# Tuning a helical minibinder against ribosomal protein eL8

The binder covers a mostly helical surface on large ribosomal subunit protein eL8, where nonpolar side chains lie between glutamates and around a histidine. It has 87 residues and meets this surface with its first two helices.

Target sequence: MAIYVKFQTPKEVQDLAYDLVEKARDTGKISKGANEVTKQVERGQAKLVVMAEDISPEEILAHMPVLCEEKNIPYAYVSSKDELGTSAGLHISTAAVAVLNPGKDKTTLETLVKKTSELKEQ

Starting binder sequence: SAEELFRRVRRDFIRIVELFLKRIEKVAGEGDEPEARRLLRFYRLFIYYYRAFREMERNRELSERELRRILAVLRVFEEKLMEWGDQ

Every structure and effect below is a computational prediction, and real binding may differ. Each mutant changes one binder residue in the best design so far and is compared with that design.

## 1. Tyr50→Glu

Tyr50, on the binder's second helix, rests against target Val66 and Glu70 and hydrogen-bonds to the latter. The mutation is predicted to weaken binding, and the mutant cannot be placed reliably on the target. Glutamate probably fails to replace the ring and its hydroxyl, while bringing negative charge toward an acidic residue.

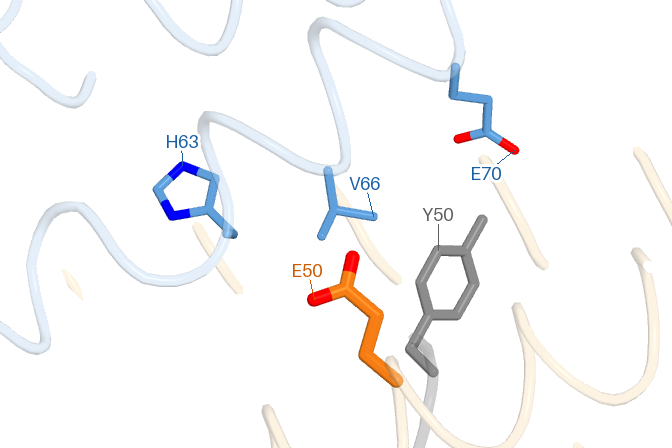
Tyr50→Glu near target His63, Val66 and Glu70, with the old side chain gray, the new one orange and target residues blue. In every panel, a dashed line is a polar contact in that particular model; the text counts only contacts that most of the models share.

## 2. Arg54→Glu

One turn along the helix, Arg54 lies against target Glu70 and forms a salt bridge with it. Predicted affinity falls with glutamate here, and no dependable binding mode emerges. Repulsion from Glu70 is the likely cause.

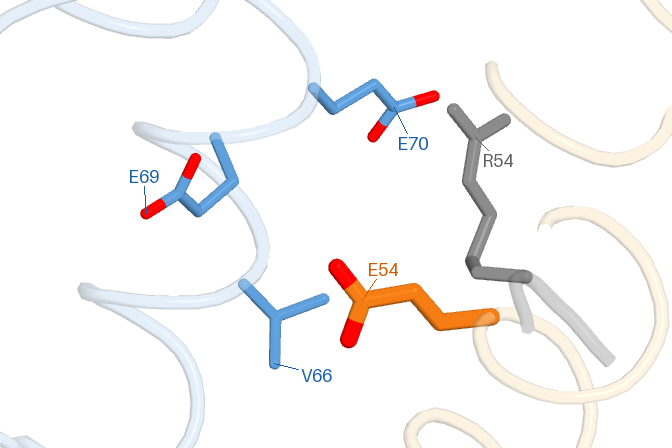
Arg54→Glu beside target Val66, Glu69 and Glu70.

## 3. Tyr43→Glu

Tyr43, also on the second helix, leans on target Glu59 and hydrogen-bonds to target His63. This mutant is predicted to bind more weakly, with its position left uncertain. Glutamate may be too short to preserve the hydrogen bond, and its charge clashes with that of Glu59.

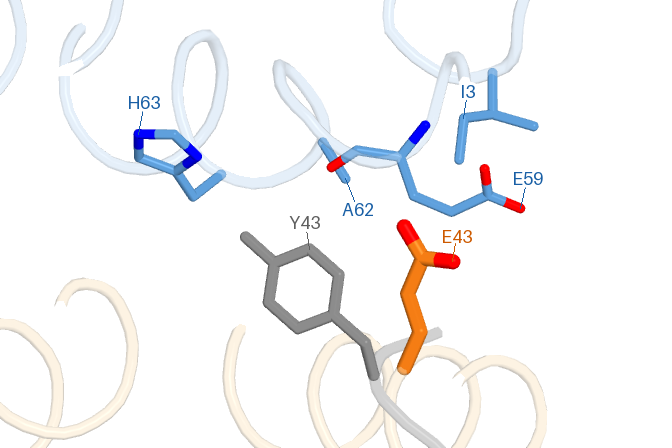
Tyr43→Glu overlaid on the earlier design's pose, with target Ile3, Glu59, Ala62 and His63.

## 4. Leu40→Asn

Leu40, on the second helix, touches Pro57 in a target loop and nearby Glu59. Asparagine lowers predicted affinity and leaves no trustworthy model of the complex. A polar amide is presumably a poorer partner for proline's hydrocarbon ring. The starting sequence remains the best design so far.

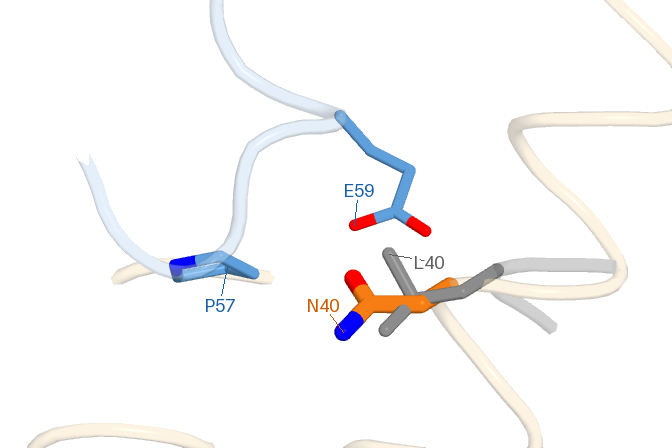
Leu40→Asn next to target Pro57 and Glu59.

## 5. Glu18→Phe

Glu18, on the binder's first helix, only grazes target Lys39. The mutation is predicted to strengthen binding greatly, and it is carried forward.

The new ring lies against target Thr38 and Lys39. Both offer nonpolar surface, threonine through its methyl group and lysine through its long carbon chain, and burying that surface probably explains the gain. Elsewhere, binder Arg54 loses its salt bridge to target Glu70, yet the design improves regardless.

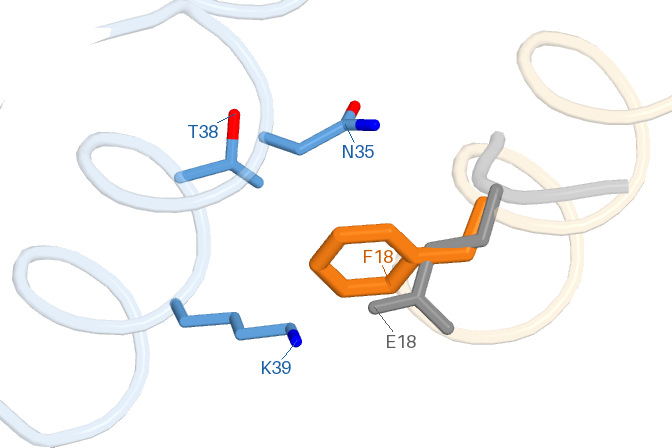
Glu18→Phe alongside target Asn35, Thr38 and Lys39.

## 6. Tyr43→Glu

This mutation returns, now with Phe18 in the binder. Tyr43 still contacts target Glu59 and hydrogen-bonds to target His63. Predicted affinity falls sharply, and again the binder finds no reliable placement. The added ring on the first helix evidently cannot make up for this change on the second.

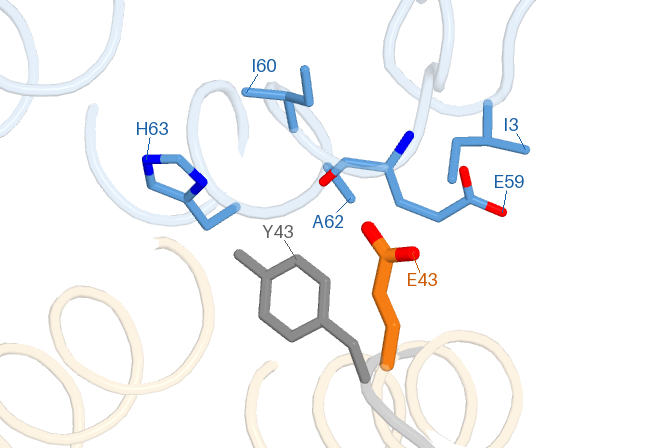
Tyr43→Glu overlaid on the earlier design's pose, with target Ile3, Glu59, Ile60, Ala62 and His63.

## 7. Arg44→Tyr

Arg44, on the second helix, touches target Ile3 and Glu59 and makes a salt bridge to the glutamate. Tyrosine is predicted to weaken binding severely, leaving the arrangement of the complex in doubt. A neutral, rigid ring probably cannot match arginine's combination of flexible reach and positive charge.

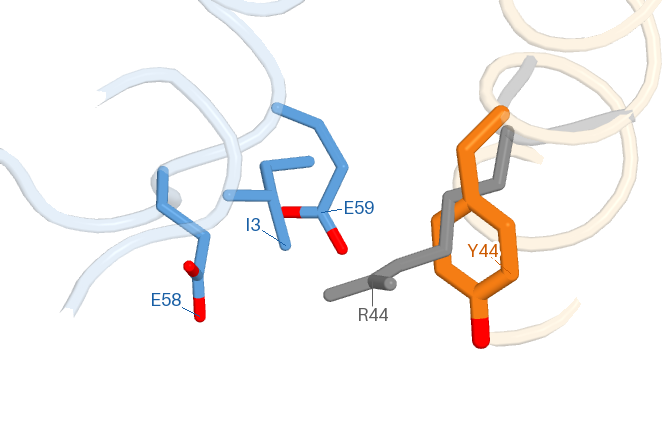
Arg44→Tyr overlaid on the earlier design's pose, with target Ile3, Glu58 and Glu59.

## 8. Phe18→Val

Phe18 sits against target Thr38 and Lys39. With valine in its place, predicted affinity drops steeply. The smaller side chain merely brushes those residues and target Asn35, although binder Leu21 gains contact with Asn35. Being nonpolar seems insufficient here: the side chain also needs the size to reach the target.

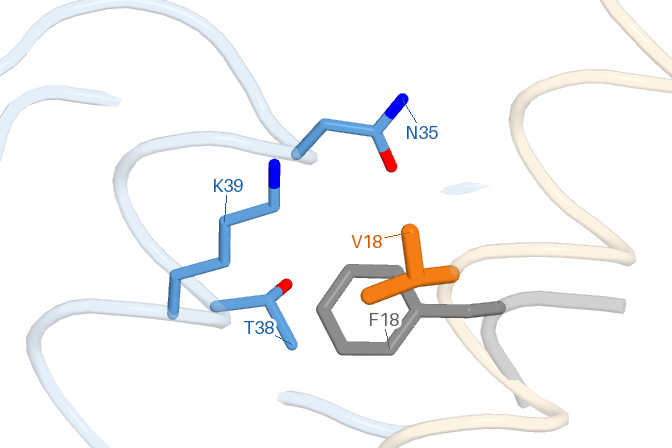
Phe18→Val near target Asn35, Thr38 and Lys39.

## 9. Val17→Ser

Val17, on the first helix, presses against target His63. The mutant is predicted to bind far more weakly, and its placement is unreliable. Serine is smaller and polar, so it probably leaves the histidine ring poorly covered.

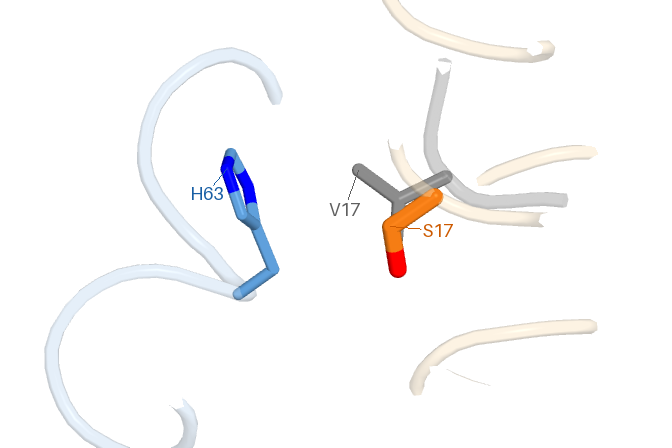
Val17→Ser beside target His63.

## 10. Gly85→Ala

Gly85 lies in a loop near the binder's C-terminus and has no consistent contact with the target. Predicted affinity is essentially unchanged. Alanine stays clear of the target too, so its methyl group likely has nothing to contribute. The design with Glu18→Phe alone remains the best so far.

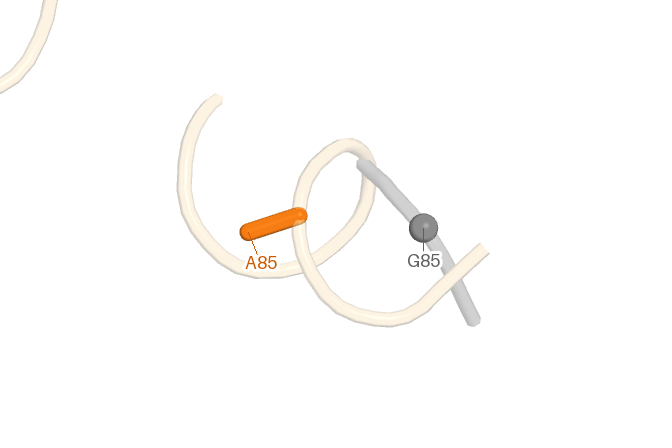
Gly85→Ala, with no target residue close enough to draw.

## 11. Arg54→Val

In the best design so far, Arg54 touches target Val66 and Glu70 but no longer forms a salt bridge. Valine is predicted to strengthen binding, and this mutation joins Phe18.

Val54 keeps both contacts. Binder Phe18 now also reaches target Asn35, and binder Arg58 hydrogen-bonds to the backbone of target Glu69, though binder Glu57 comes near the like-charged target Glu70. A compact, nonpolar side chain may let the helices settle more snugly. Together with mutant 2, this suggests that position 54 can do without positive charge but is ill suited to negative charge.

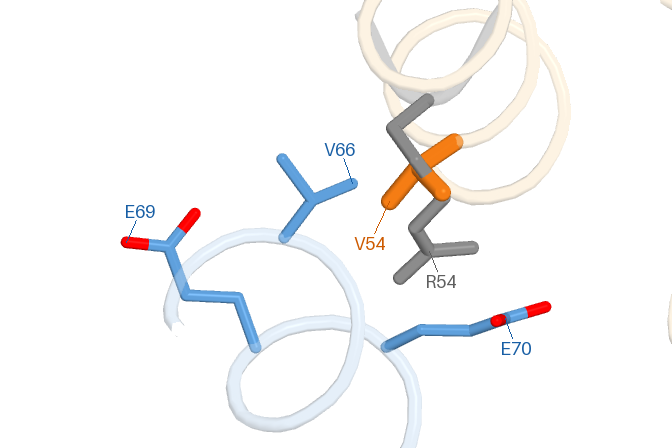
Arg54→Val near target Val66, Glu69 and Glu70.

## 12. Tyr43→Leu

Tyr43 retains its contact with target Glu59 and its hydrogen bond to target His63. Leucine brings a large fall in predicted affinity, with no convincing bound arrangement. Since leucine is uncharged, repulsion is unlikely to be the whole story at this position. Both replacements lack the ring and the hydroxyl, and these mutants cannot tell us which matters more.

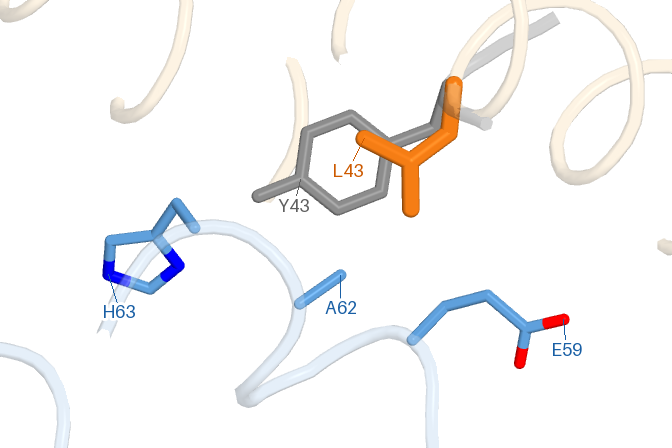
Tyr43→Leu overlaid on the earlier design's pose, with target Glu59, Ala62 and His63.

## 13. Val73→Ile

Val73 belongs to the binder's third helix and makes no lasting contact with the target. The mutation leaves predicted binding about the same and is not kept. Isoleucine also stays off the interface. Binder Tyr50 picks up a contact with target Leu67, to no apparent benefit.

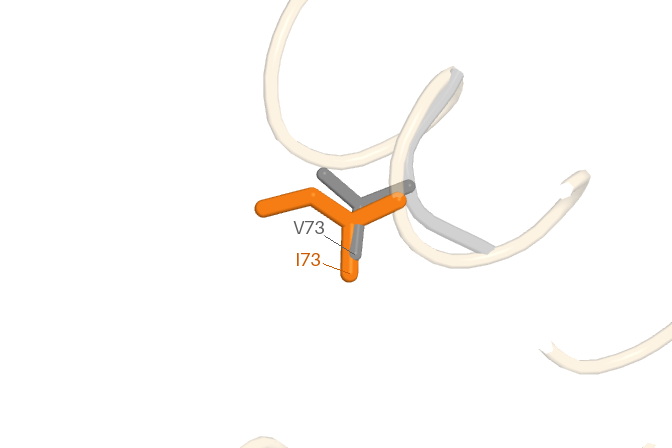
Val73→Ile, with no target residue near enough to show.

## 14. Arg10→Asn

Arg10, on the first helix, lies along target Glu70 and forms a salt bridge with it. Asparagine is predicted to weaken binding greatly, and where the mutant would sit is unclear. Short and neutral, it cannot supply the charge pairing that probably anchors this end of the interface.

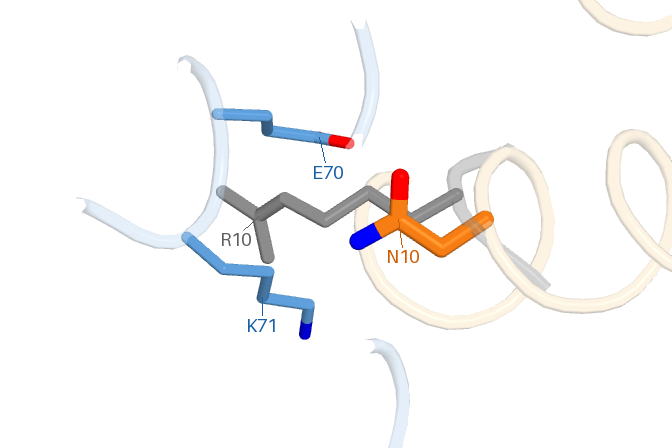
Arg10→Asn overlaid on the earlier design's pose, with target Glu70 and Lys71.

## 15. Phe53→Asn

Phe53, on the second helix, makes only glancing contact with target Glu70. Predicted affinity falls a long way in this mutant.

Asn53 has no stable target contact, and the binder shifts. Binder Phe13 meets target Val66, while binder Val54 loses both Val66 and Glu70, and binder Glu57 moves away from Glu70. The old residue's slight contact hardly explains so large an effect. Its ring may instead brace the binder's helices.

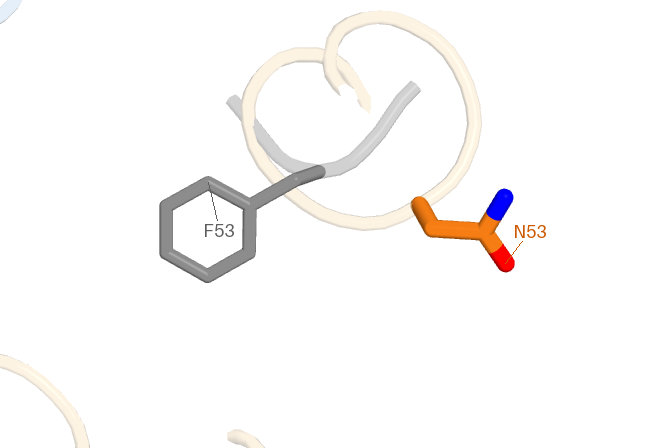
Phe53→Asn with the old binder overlaid on the new pose and no target residue close enough to draw.

## 16. Tyr50→Phe

Tyr50 contacts target Val66 and hydrogen-bonds to target Glu70. Removing just its hydroxyl is predicted to weaken binding substantially. Phe50 still meets Val66 but cannot make the hydrogen bond. That bond is therefore the likely reason tyrosine suits this position, which also fits the result with glutamate.

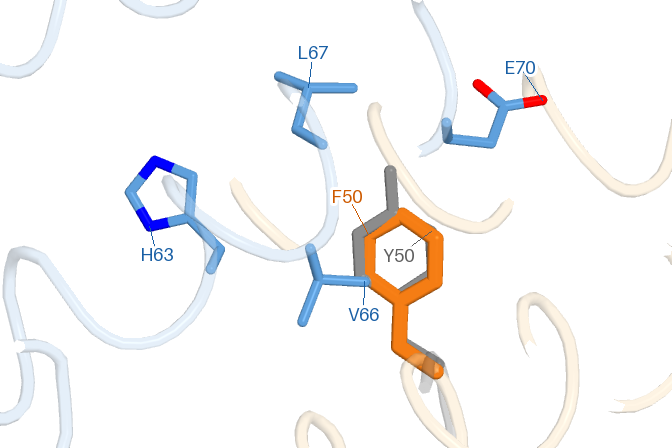
Tyr50→Phe among target His63, Val66, Leu67 and Glu70.

## 17. Arg10→Leu

Arg10 both touches target Glu70 and pairs with its charge. With leucine, predicted affinity is much lower.

Leu10 still touches Glu70, but the salt bridge is gone. Binder Tyr50 also loses its hydrogen bond to Glu70, binder Leu21 parts from target Ile60, and binder Glu57 is no longer near Glu70. As with asparagine, the missing charge is the probable cause, and contact alone does not replace it.

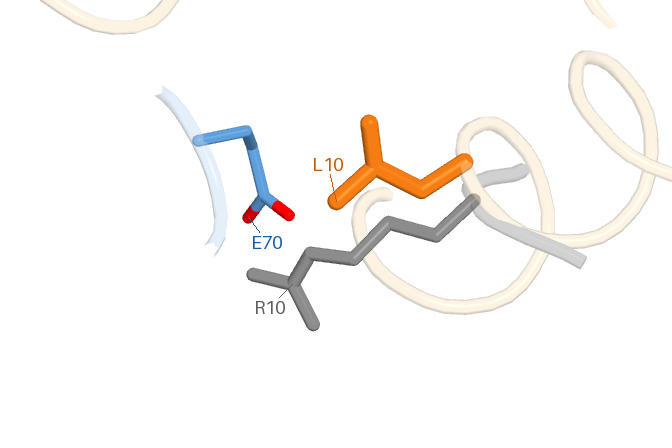
Arg10→Leu beside target Glu70.

## What this target wants from a binder

The best design overall carries Glu18→Phe + Arg54→Val. It is predicted to bind far more strongly than the starting design, with a confidently modelled interface.

Final binder sequence: SAEELFRRVRRDFIRIVFLFLKRIEKVAGEGDEPEARRLLRFYRLFIYYYRAFVEMERNRELSERELRRILAVLRVFEEKLMEWGDQ

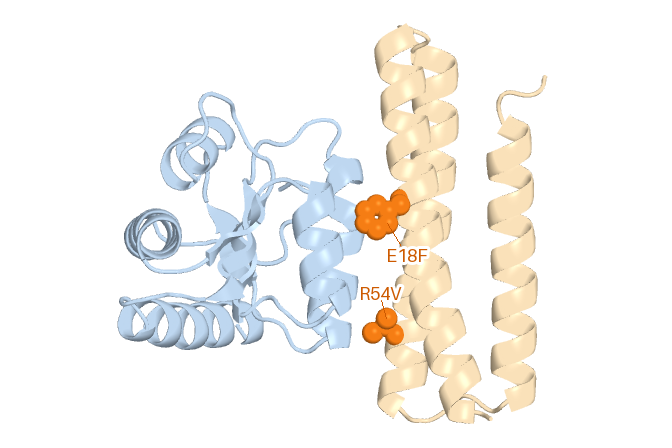
The final complex, with the target pale blue, the binder pale orange and the side chains that differ from the start as orange spheres.

The predictions favor nonpolar side chains sized to the surface they cover. These include a large ring at binder position 18 over target Asn35, Thr38 and Lys39, Val17 against target His63, Leu40 against target Pro57, and a compact valine at 54 beside target Val66. Binder Ile14, Leu21 and Ile47 add further contact but were not varied.

They also favor specific polar partners. Binder Arg10 and Tyr50 engage target Glu70 through a salt bridge and a hydrogen bond, binder Arg44 pairs with target Glu59, and binder Tyr43 hydrogen-bonds to target His63. Binder Phe53 is worth keeping, perhaps as internal support.

The changes predicted to cost affinity are glutamate at binder positions 43, 50 or 54 facing the target's acidic residues, smaller or polar replacements at the nonpolar contacts, and loss of the charge at 10 or 44 or the tyrosine at 43 or 50. The conservative changes tried away from the interface make little predicted difference.